# A nanobody against YfcL: substitutions at a helical site

An arginine on one helix of YfcL, a protein from Alteromonadaceae, met a tyrosine, a phenylalanine and a glutamate of the starting nanobody. Around it lay a largely helical surface and an adjoining loop. All structures and outcomes here come from a structural model, so they are plausible predictions that no experiment has checked.

Target sequence, possibly a single domain: MCESVNSDVAKQKFDDFVDATQAYLDGVVVYGNDQELFIASYLTGHFSLVGSNALGLDDYSLAALNRYMLESLEKAYANNEVQGQDQVQVSALWQRLFVEADVLA

Starting nanobody: QVQLQESGGGLVQAGGSLRLSCAASGSIPSSNIWTWYRQAPGKQREWVATMYSNGSTLYASSVEGRFTLSRDNAKNTVYLQMNSLKPEDTAVYYCNLFQLLTEYWGQGTQVTVSS

Predicted complex (target, then binder):
């Protein structure tokens, strides 16, 4: 009973985090200035792809989602898709959206 | 420019309850994330709980089931209801607001749980 509920709880936490993150990013599109819009839109592209891939793999771990995001951003940075202060702001935005440090321990 | 003020801390016996508040002065855009952290003496600051702009909440495993976040949007205030308190919950609790790529911190409120 508890193990089955824990698996369902993990899926619910994953879905809730995805929904909350998307709602936050959508709000920046509406209320943000040009730089905030650019940073949020850039992160949204990565988040949408990574989230879709996680669903396709049936991998509902928040730790895995974070790992996929960091890998996605690292690859983009290595290809110079964004540079300098924009990289810093993109990474900082992701770090503030993803606050579940316990998952990594 | 936003300023945060925590309140509601104090001394309580183990098993007791406290309700922390964090009130913001100034304008709060809809893209916001409210987070509580805590720091005990000699330890690193620890994430406690987060409320996202759509109302979703996420809790550290050490407090899940005992602590509850809620919000009063009319007052620009979030609350942390802390039940079944334990001595290990003793810490300074900090409120954090992140909105539109900007981070704000409160000064903290002391919570002390005696055995």

Numbering runs sequentially along each chain, without an antibody scheme. Every substitution was in the nanobody, and each mutant was made from and compared with the running best, initially the starting design.

## 1. S56Q, F98E and L101Y

S56 in CDR2 grazed target D16 and A20. In CDR3, F98 packed against target Y24, L93 and R96, and L101 against target E36, I39 and L93.

The mutant was predicted to diminish binding sharply, and no reliable pose emerged. Placing a charge among the largely nonpolar contacts of F98 may have been costly, but the substitutions could not be judged separately.

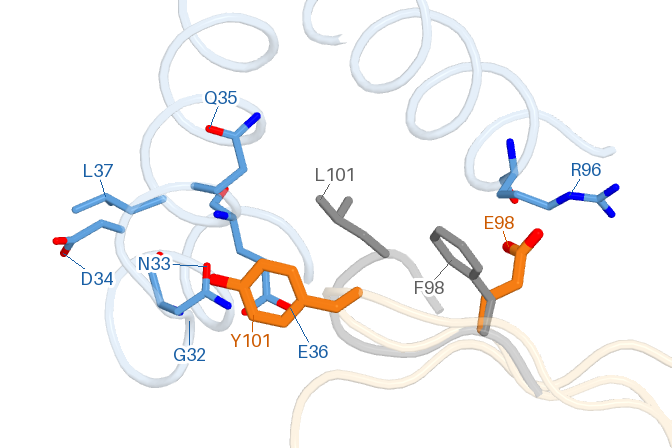
L101Y and F98E overlaid on the earlier pose near target Q35, E36 and R96, with old side chains gray, new ones orange and target residues blue. Dashes in these pictures mark polar contacts in a single prediction; the text follows the consensus of the predictions, so the two can differ.

## 2. N54D, Y59F and L101Y

In CDR2, N54 lay against target A20 and A23, while Y59 had no consistent contact. L101 occupied the patch at target E36, I39 and L93.

Predicted binding was again greatly diminished, with no dependable placement on the target. L101Y was common to both mutants so far, which made its bulk a suspect without proving it responsible.

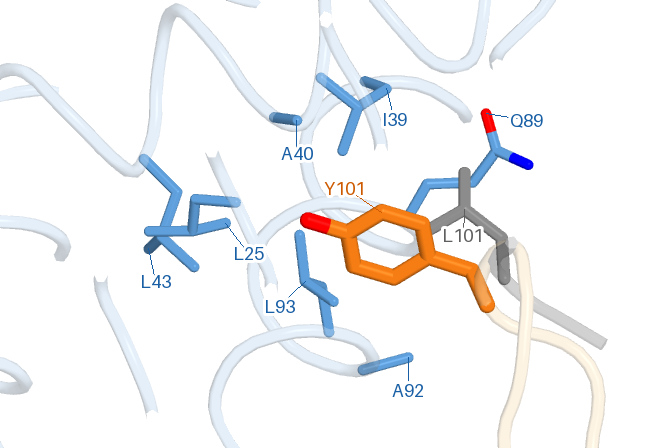
L101Y overlaid on the earlier pose, beside target I39, Q89 and L93.

## 3. S30V, N54K and L101W

S30 in CDR1 brushed target Y31. N54 covered target A20 and A23, and L101 met target E36, I39 and L93.

This combination was predicted to diminish binding severely, and the complex could not be modelled with confidence. The tryptophan may have been too large, or the lysine poorly suited to two nonpolar alanines.

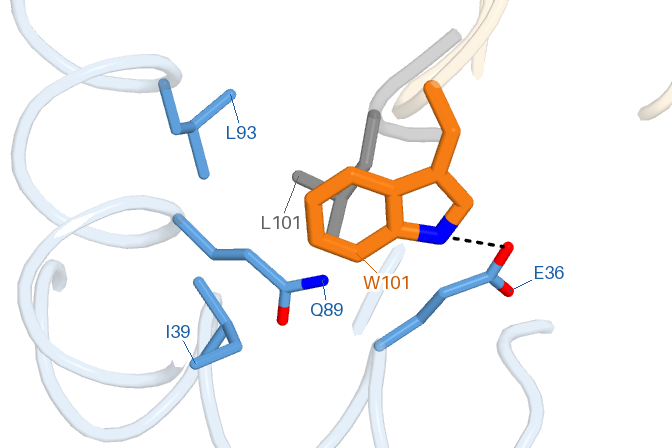
L101W with target E36, I39, Q89 and L93.

## 4. S31N

S31 in CDR1 hydrogen-bonded to the backbone of target Y24 and packed against target Y24 and G27.

The substitution was predicted to boost binding, and the mutant became the running best. N31 kept those contacts and reached target Y31, which also gained a hydrogen bond from nanobody S30. The longer amide probably covered more surface while preserving the backbone bond.

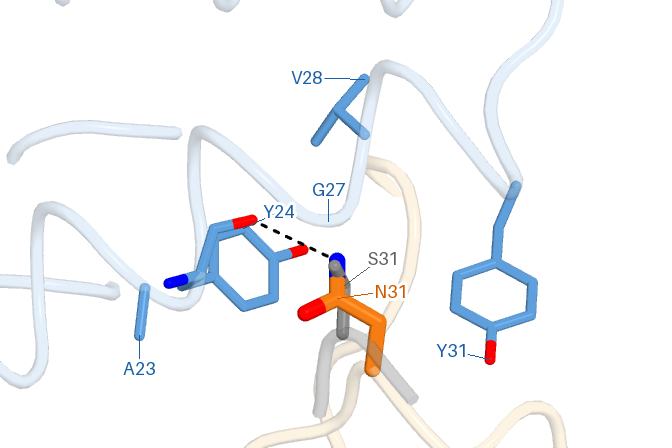
S31N beside target Y24, G27 and Y31.

## 5. Y52F

Y52 in CDR2 packed against target F17 and A20 and hydrogen-bonded to the backbone of target L97.

Removing its hydroxyl was predicted to diminish binding, so tyrosine stayed. F52 retained the packing but lost the hydrogen bond, apparently with nothing to compensate in this background.

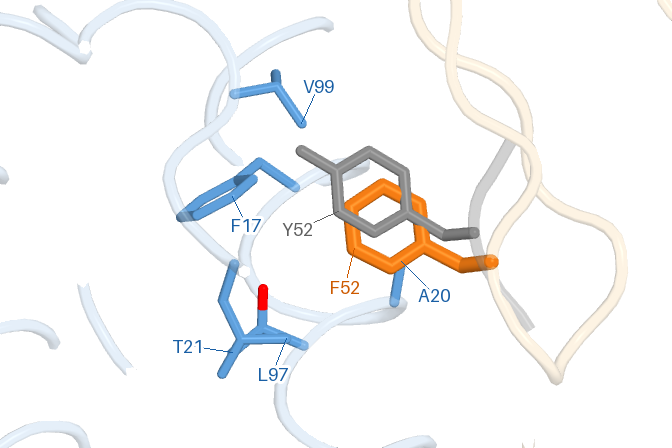
Y52F among target F17, A20 and L97.

## 6. L58M

L58 in CDR2 made only glancing contact with target L104.

Methionine was predicted to boost binding and was carried forward. M58 packed against target F17, and nanobody N96 gained a hydrogen bond to target R96. The flexible, unbranched side chain probably reached the aromatic ring more easily than leucine could.

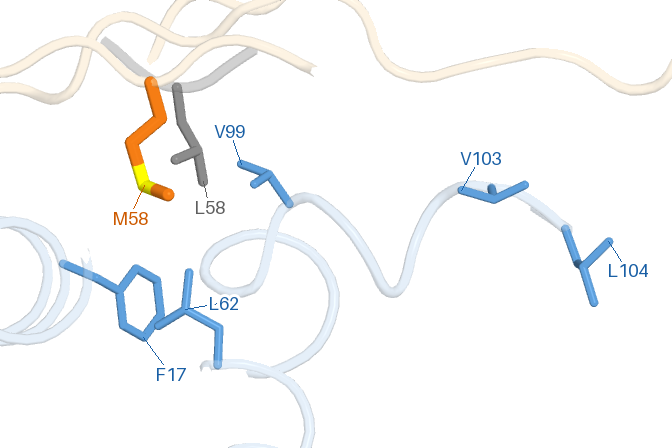
L58M near target F17, V99 and L104.

## 7. F98Y

F98 rested against target Y24, L93 and R96.

Tyrosine was predicted to leave binding about the same and was not kept. Y98 touched the same residues, while the bond from nanobody N96 to target R96 disappeared. The added hydroxyl seemed to offer nothing useful.

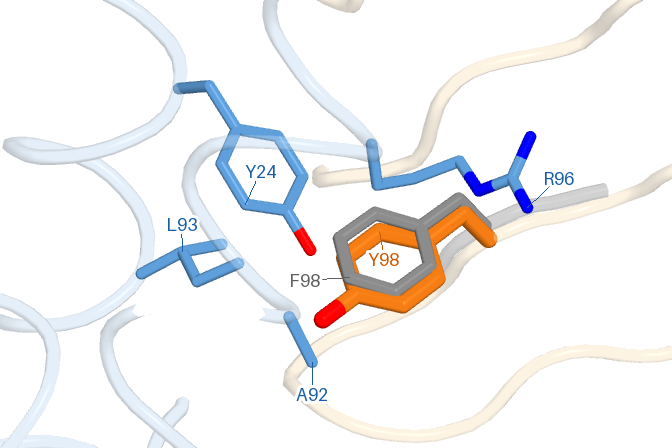
F98Y with target Y24, L93 and R96.

## 8. N31D, Y52H and L100Q

N31 contacted target Y24, G27 and Y31, and Y52 met target F17, A20 and L97. L100 in CDR3 bonded to target Y24 through its backbone and packed against target V28, Y31, G32 and E36.

Together these were predicted to diminish binding greatly. D31 and Q100 both lost their hydrogen bonds to target Y24, although Q100 formed a backbone bond to target E36. H52 touched only target A20, and nanobody F98 slipped off target Y24. D31 also brought a negative charge near target E36, so repulsion may have compounded the lost contacts.

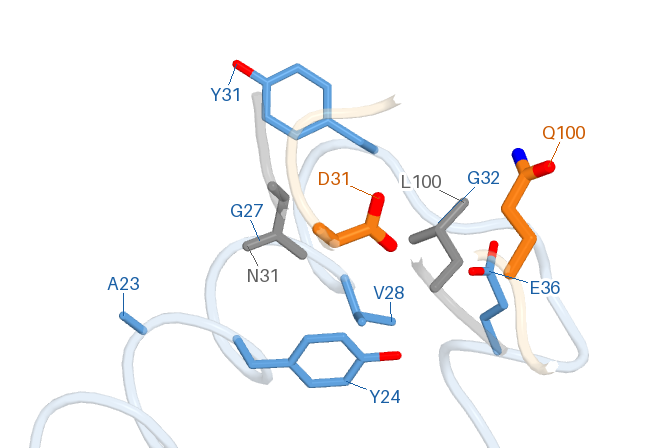
N31D and L100Q near target Y24, Y31 and E36.

## 9. E103S

E103 in CDR3 packed against target R96 and formed a salt bridge with it.

This single substitution was predicted to diminish binding drastically. Short and uncharged, S103 scarcely reached the arginine, suggesting that glutamate's charge and length made it a major anchor.

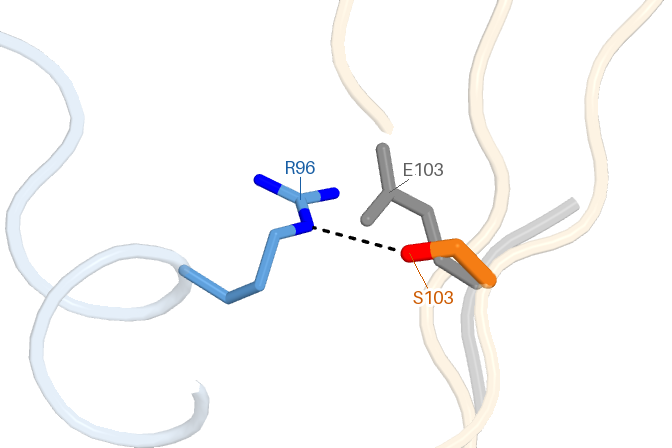
E103S opposite target R96.

## 10. N32V, S56V and L100G

N32 in CDR1 skimmed target Y24, and S56 skimmed target D16 and A20. L100 made its backbone bond to target Y24 and lay against target V28, Y31, G32 and E36.

The trio was predicted to boost binding and became the running best. V56 now packed against target D16 and A20, while V32 remained peripheral. G100 gave up the leucine's packing but kept the backbone bond, suggesting that the main chain mattered most there. Valine's extra nonpolar surface at 56 may have helped, though no mutant isolated it.

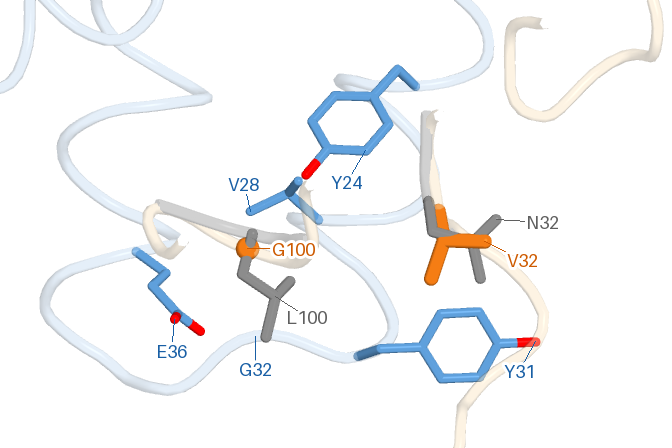
L100G and N32V near target Y24, V28, Y31 and E36.

## 11. S30T

S30 sat at the rim, in light contact with target Y31.

Predicted binding was essentially unchanged, and serine was retained. T30 touched the tyrosine just as lightly, so its extra methyl group apparently found little to cover.

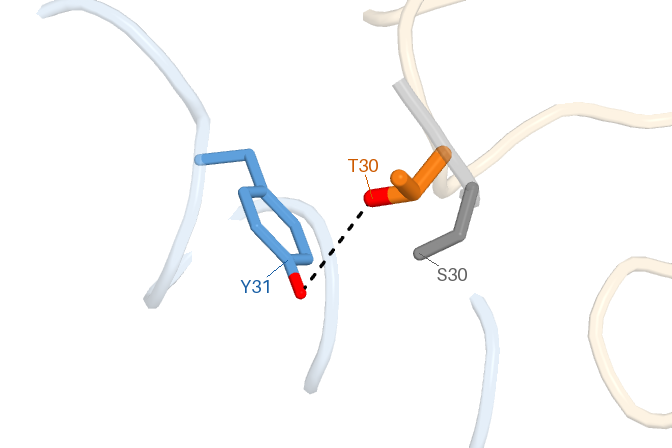
S30T beside target Y31.

## 12. L101I

L101 packed against target E36, I39 and L93.

The isomer was predicted to make little difference to binding and was not adopted. I101 kept target E36 and I39 but traded L93 for Q89, and nanobody N96 lost its bond to target R96. This patch seemed to tolerate either aliphatic shape.

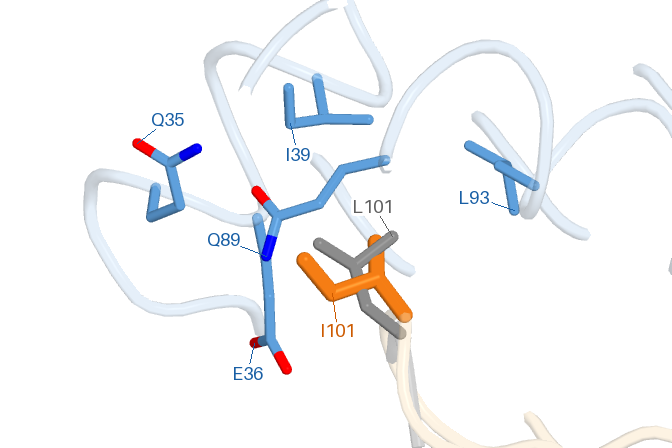
L101I among target E36, I39, Q89 and L93.

## 13. N54G

N54 lay across target A20 and A23.

Glycine was predicted to diminish binding, so asparagine remained. G54 made no lasting contact, probably because a side chain was needed to reach the small alanines.

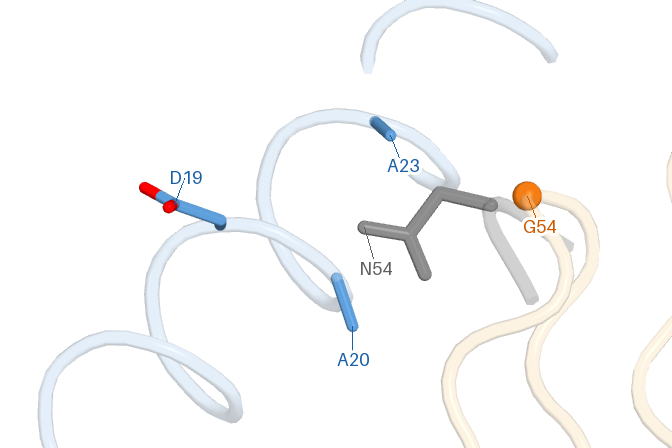
N54G facing target D19, A20 and A23.

## 14. T50W

T50 in CDR2 touched V99 in the target's loop.

The model predicted diminished binding, and the mutant was set aside. W50 still packed only against target V99, while nanobody V56 lost target D16. The large ring may have displaced CDR2 without finding a new partner.

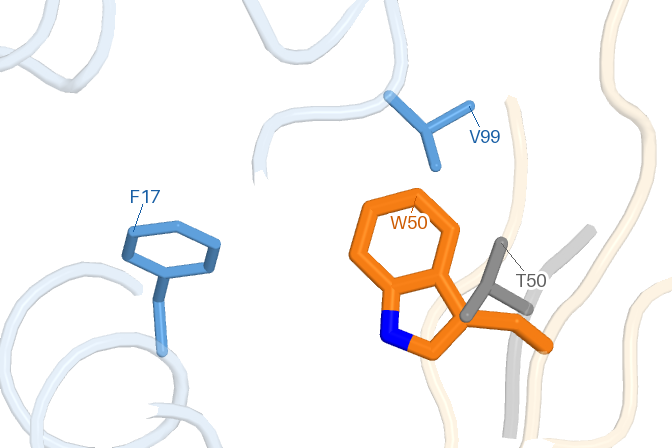
T50W near target F17 and V99.

## 15. Y52F

Y52 still packed against target F17 and A20 and bonded to the backbone of target L97, but the running best now included M58, V32, V56 and G100.

This time the substitution was predicted to leave binding roughly level, and it was not kept. The hydrogen bond was lost again, but F52 and nanobody M58 both gained contact with target V99. That packing, absent in mutant 5, may have offset the loss.

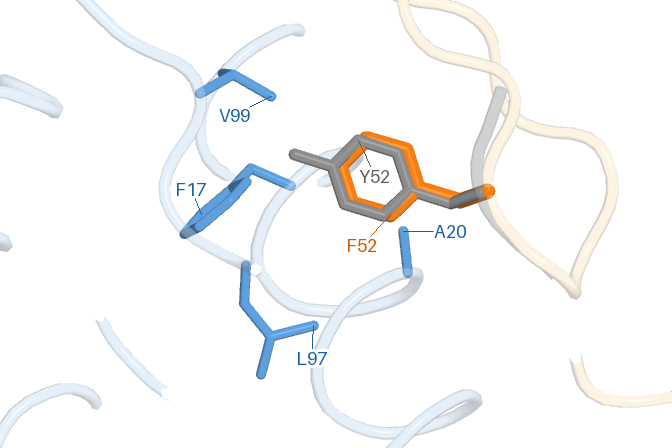
Y52F with target F17, A20, L97 and V99.

## 16. I33V, Y52F and F98L

I33 in CDR1 packed against target Y24. Y52 contacted target F17, A20 and L97, and F98 met target Y24, L93 and R96.

The combination was predicted to boost binding, making it the running best. V33 kept target Y24 and added a backbone hydrogen bond to target R96. L98 exchanged target L93 for L97, and F52 again traded its hydrogen bond for packing on target V99. Nanobody M58 gained target K13 and V99, and nanobody S61 reached target L104, though T50 lost its contact.

Since Y52F alone had been neutral, the gain probably required at least one of the other substitutions. The smaller side chains may have let the surfaces settle closer.

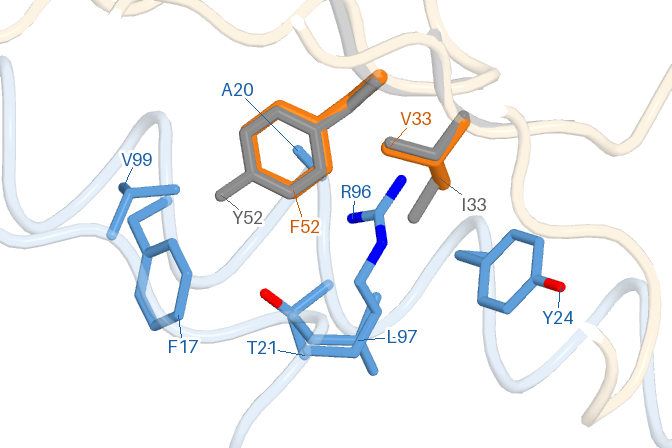
Y52F and I33V near target F17, Y24, R96 and V99.

## 17. V33Y, N54T and L101R

V33 contacted target Y24 and R96, N54 covered target A20 and A23, and L101 lay against target E36, I39 and L93.

Binding was predicted to diminish steeply, and no credible pose was found. Crowding at 33 or a long, charged side chain at 101 could have been responsible, but neither was tested alone.

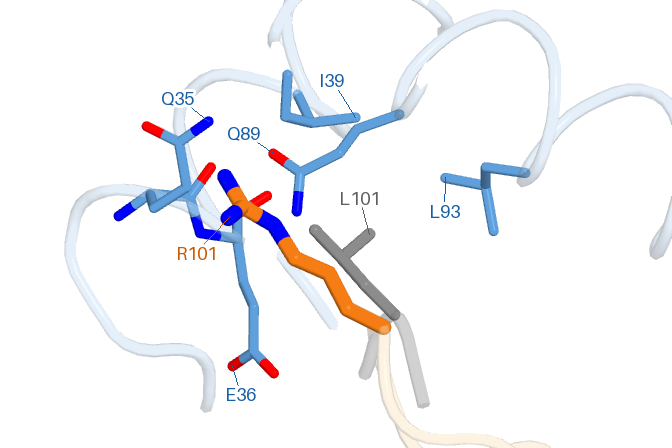
L101R overlaid on the earlier pose, near target E36, I39 and L93.

## 18. N31S, V33G and L98F

N31 bonded to the backbone of target Y24 and packed against target Y24 and G27. V33 packed on target Y24 and bonded to target R96, while L98 touched target Y24, R96 and L97.

The predicted result was greatly diminished binding. S31 touched only target Y31, and G33 lost the bond to target R96 and most contact with Y24. F98 kept the leucine's partners. New backbone bonds from nanobody Q99 and L101 to target Y24 and E36, respectively, apparently could not make up for the loosened CDR1.

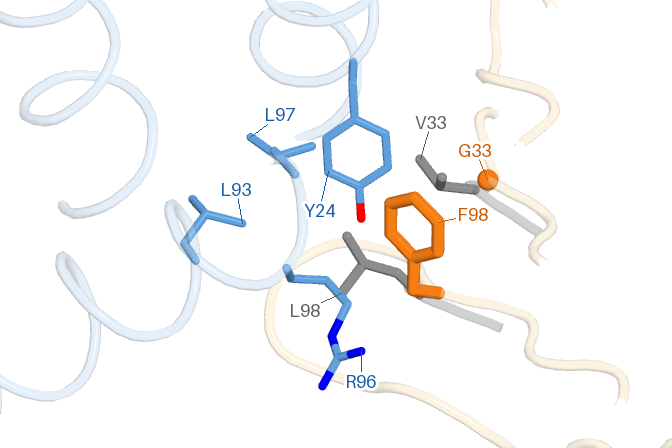
L98F and V33G near target Y24, R96 and L97.

## 19. L98A

L98 packed against target Y24, R96 and L97.

Trimming it was predicted to diminish binding sharply. A98 touched only target R96, and nanobody V33 and T35 lost their hydrogen bonds to that arginine. Although nanobody L101 gained a backbone bond to target E36, a sizeable hydrophobic side chain at 98 seemed necessary to support the surrounding contacts.

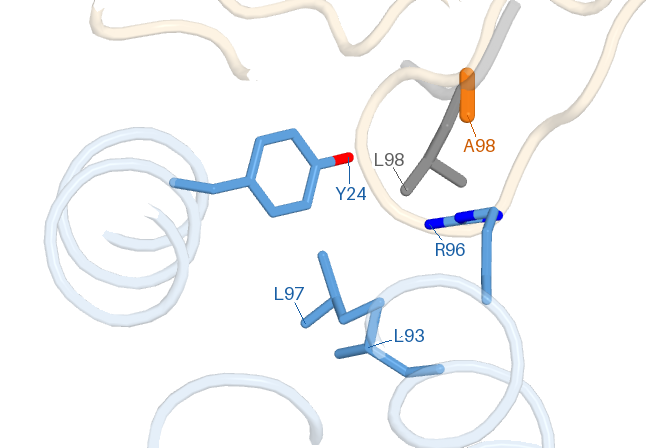
L98A with target Y24, L93, R96 and L97.

## The final design

Mutant 16 was the best overall, carrying S31N, N32V, I33V, Y52F, S56V, L58M, F98L and L100G. Its interface was modelled with confidence, and these substitutions were predicted to boost binding greatly over the start.

Final sequence: QVQLQESGGGLVQAGGSLRLSCAASGSIPSNVVWTWYRQAPGKQREWVATMFSNGVTMYASSVEGRFTLSRDNAKNTVYLQMNSLKPEDTAVYYCNLLQGLTEYWGQGTQVTVSS

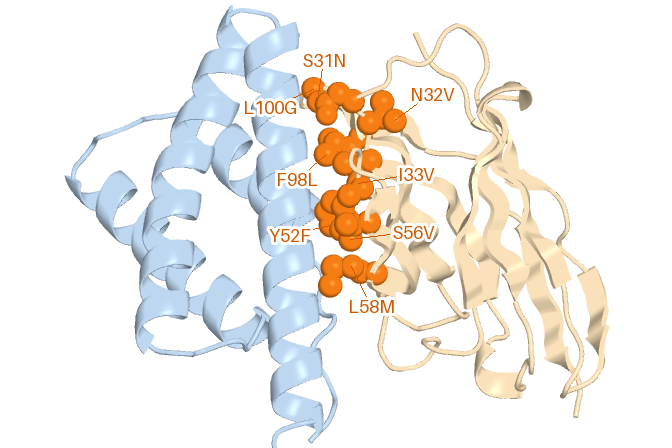
The final complex, with the target pale blue, the nanobody pale orange and side chains that differ from the start as orange spheres.

## What this target wants from a binder

The predictions favored an interface built around target R96 and Y24. The arginine took a salt bridge from nanobody E103 and hydrogen bonds from T35, N96 and the V33 backbone. The tyrosine took hydrogen bonds involving nanobody N31 and the backbone at 100. Between them, the model favored a small aliphatic residue at 33 and a substantial hydrophobic one, such as leucine, at 98.

Toward target F17, A20 and V99, the favored nanobody residues were phenylalanine or tyrosine at 52, depending on context, and methionine at 58. Asparagine at 54 and valine at 56 covered the neighboring helix surface, while leucine or isoleucine suited 101.

The predictions argued against removing the charge at 103, stripping the side chains at 54 or 98, and placing tryptophan at 50. Acidic residues at 31 or 98 and aromatic or charged ones at 101 also looked unfavorable, though they were only tried alongside other substitutions.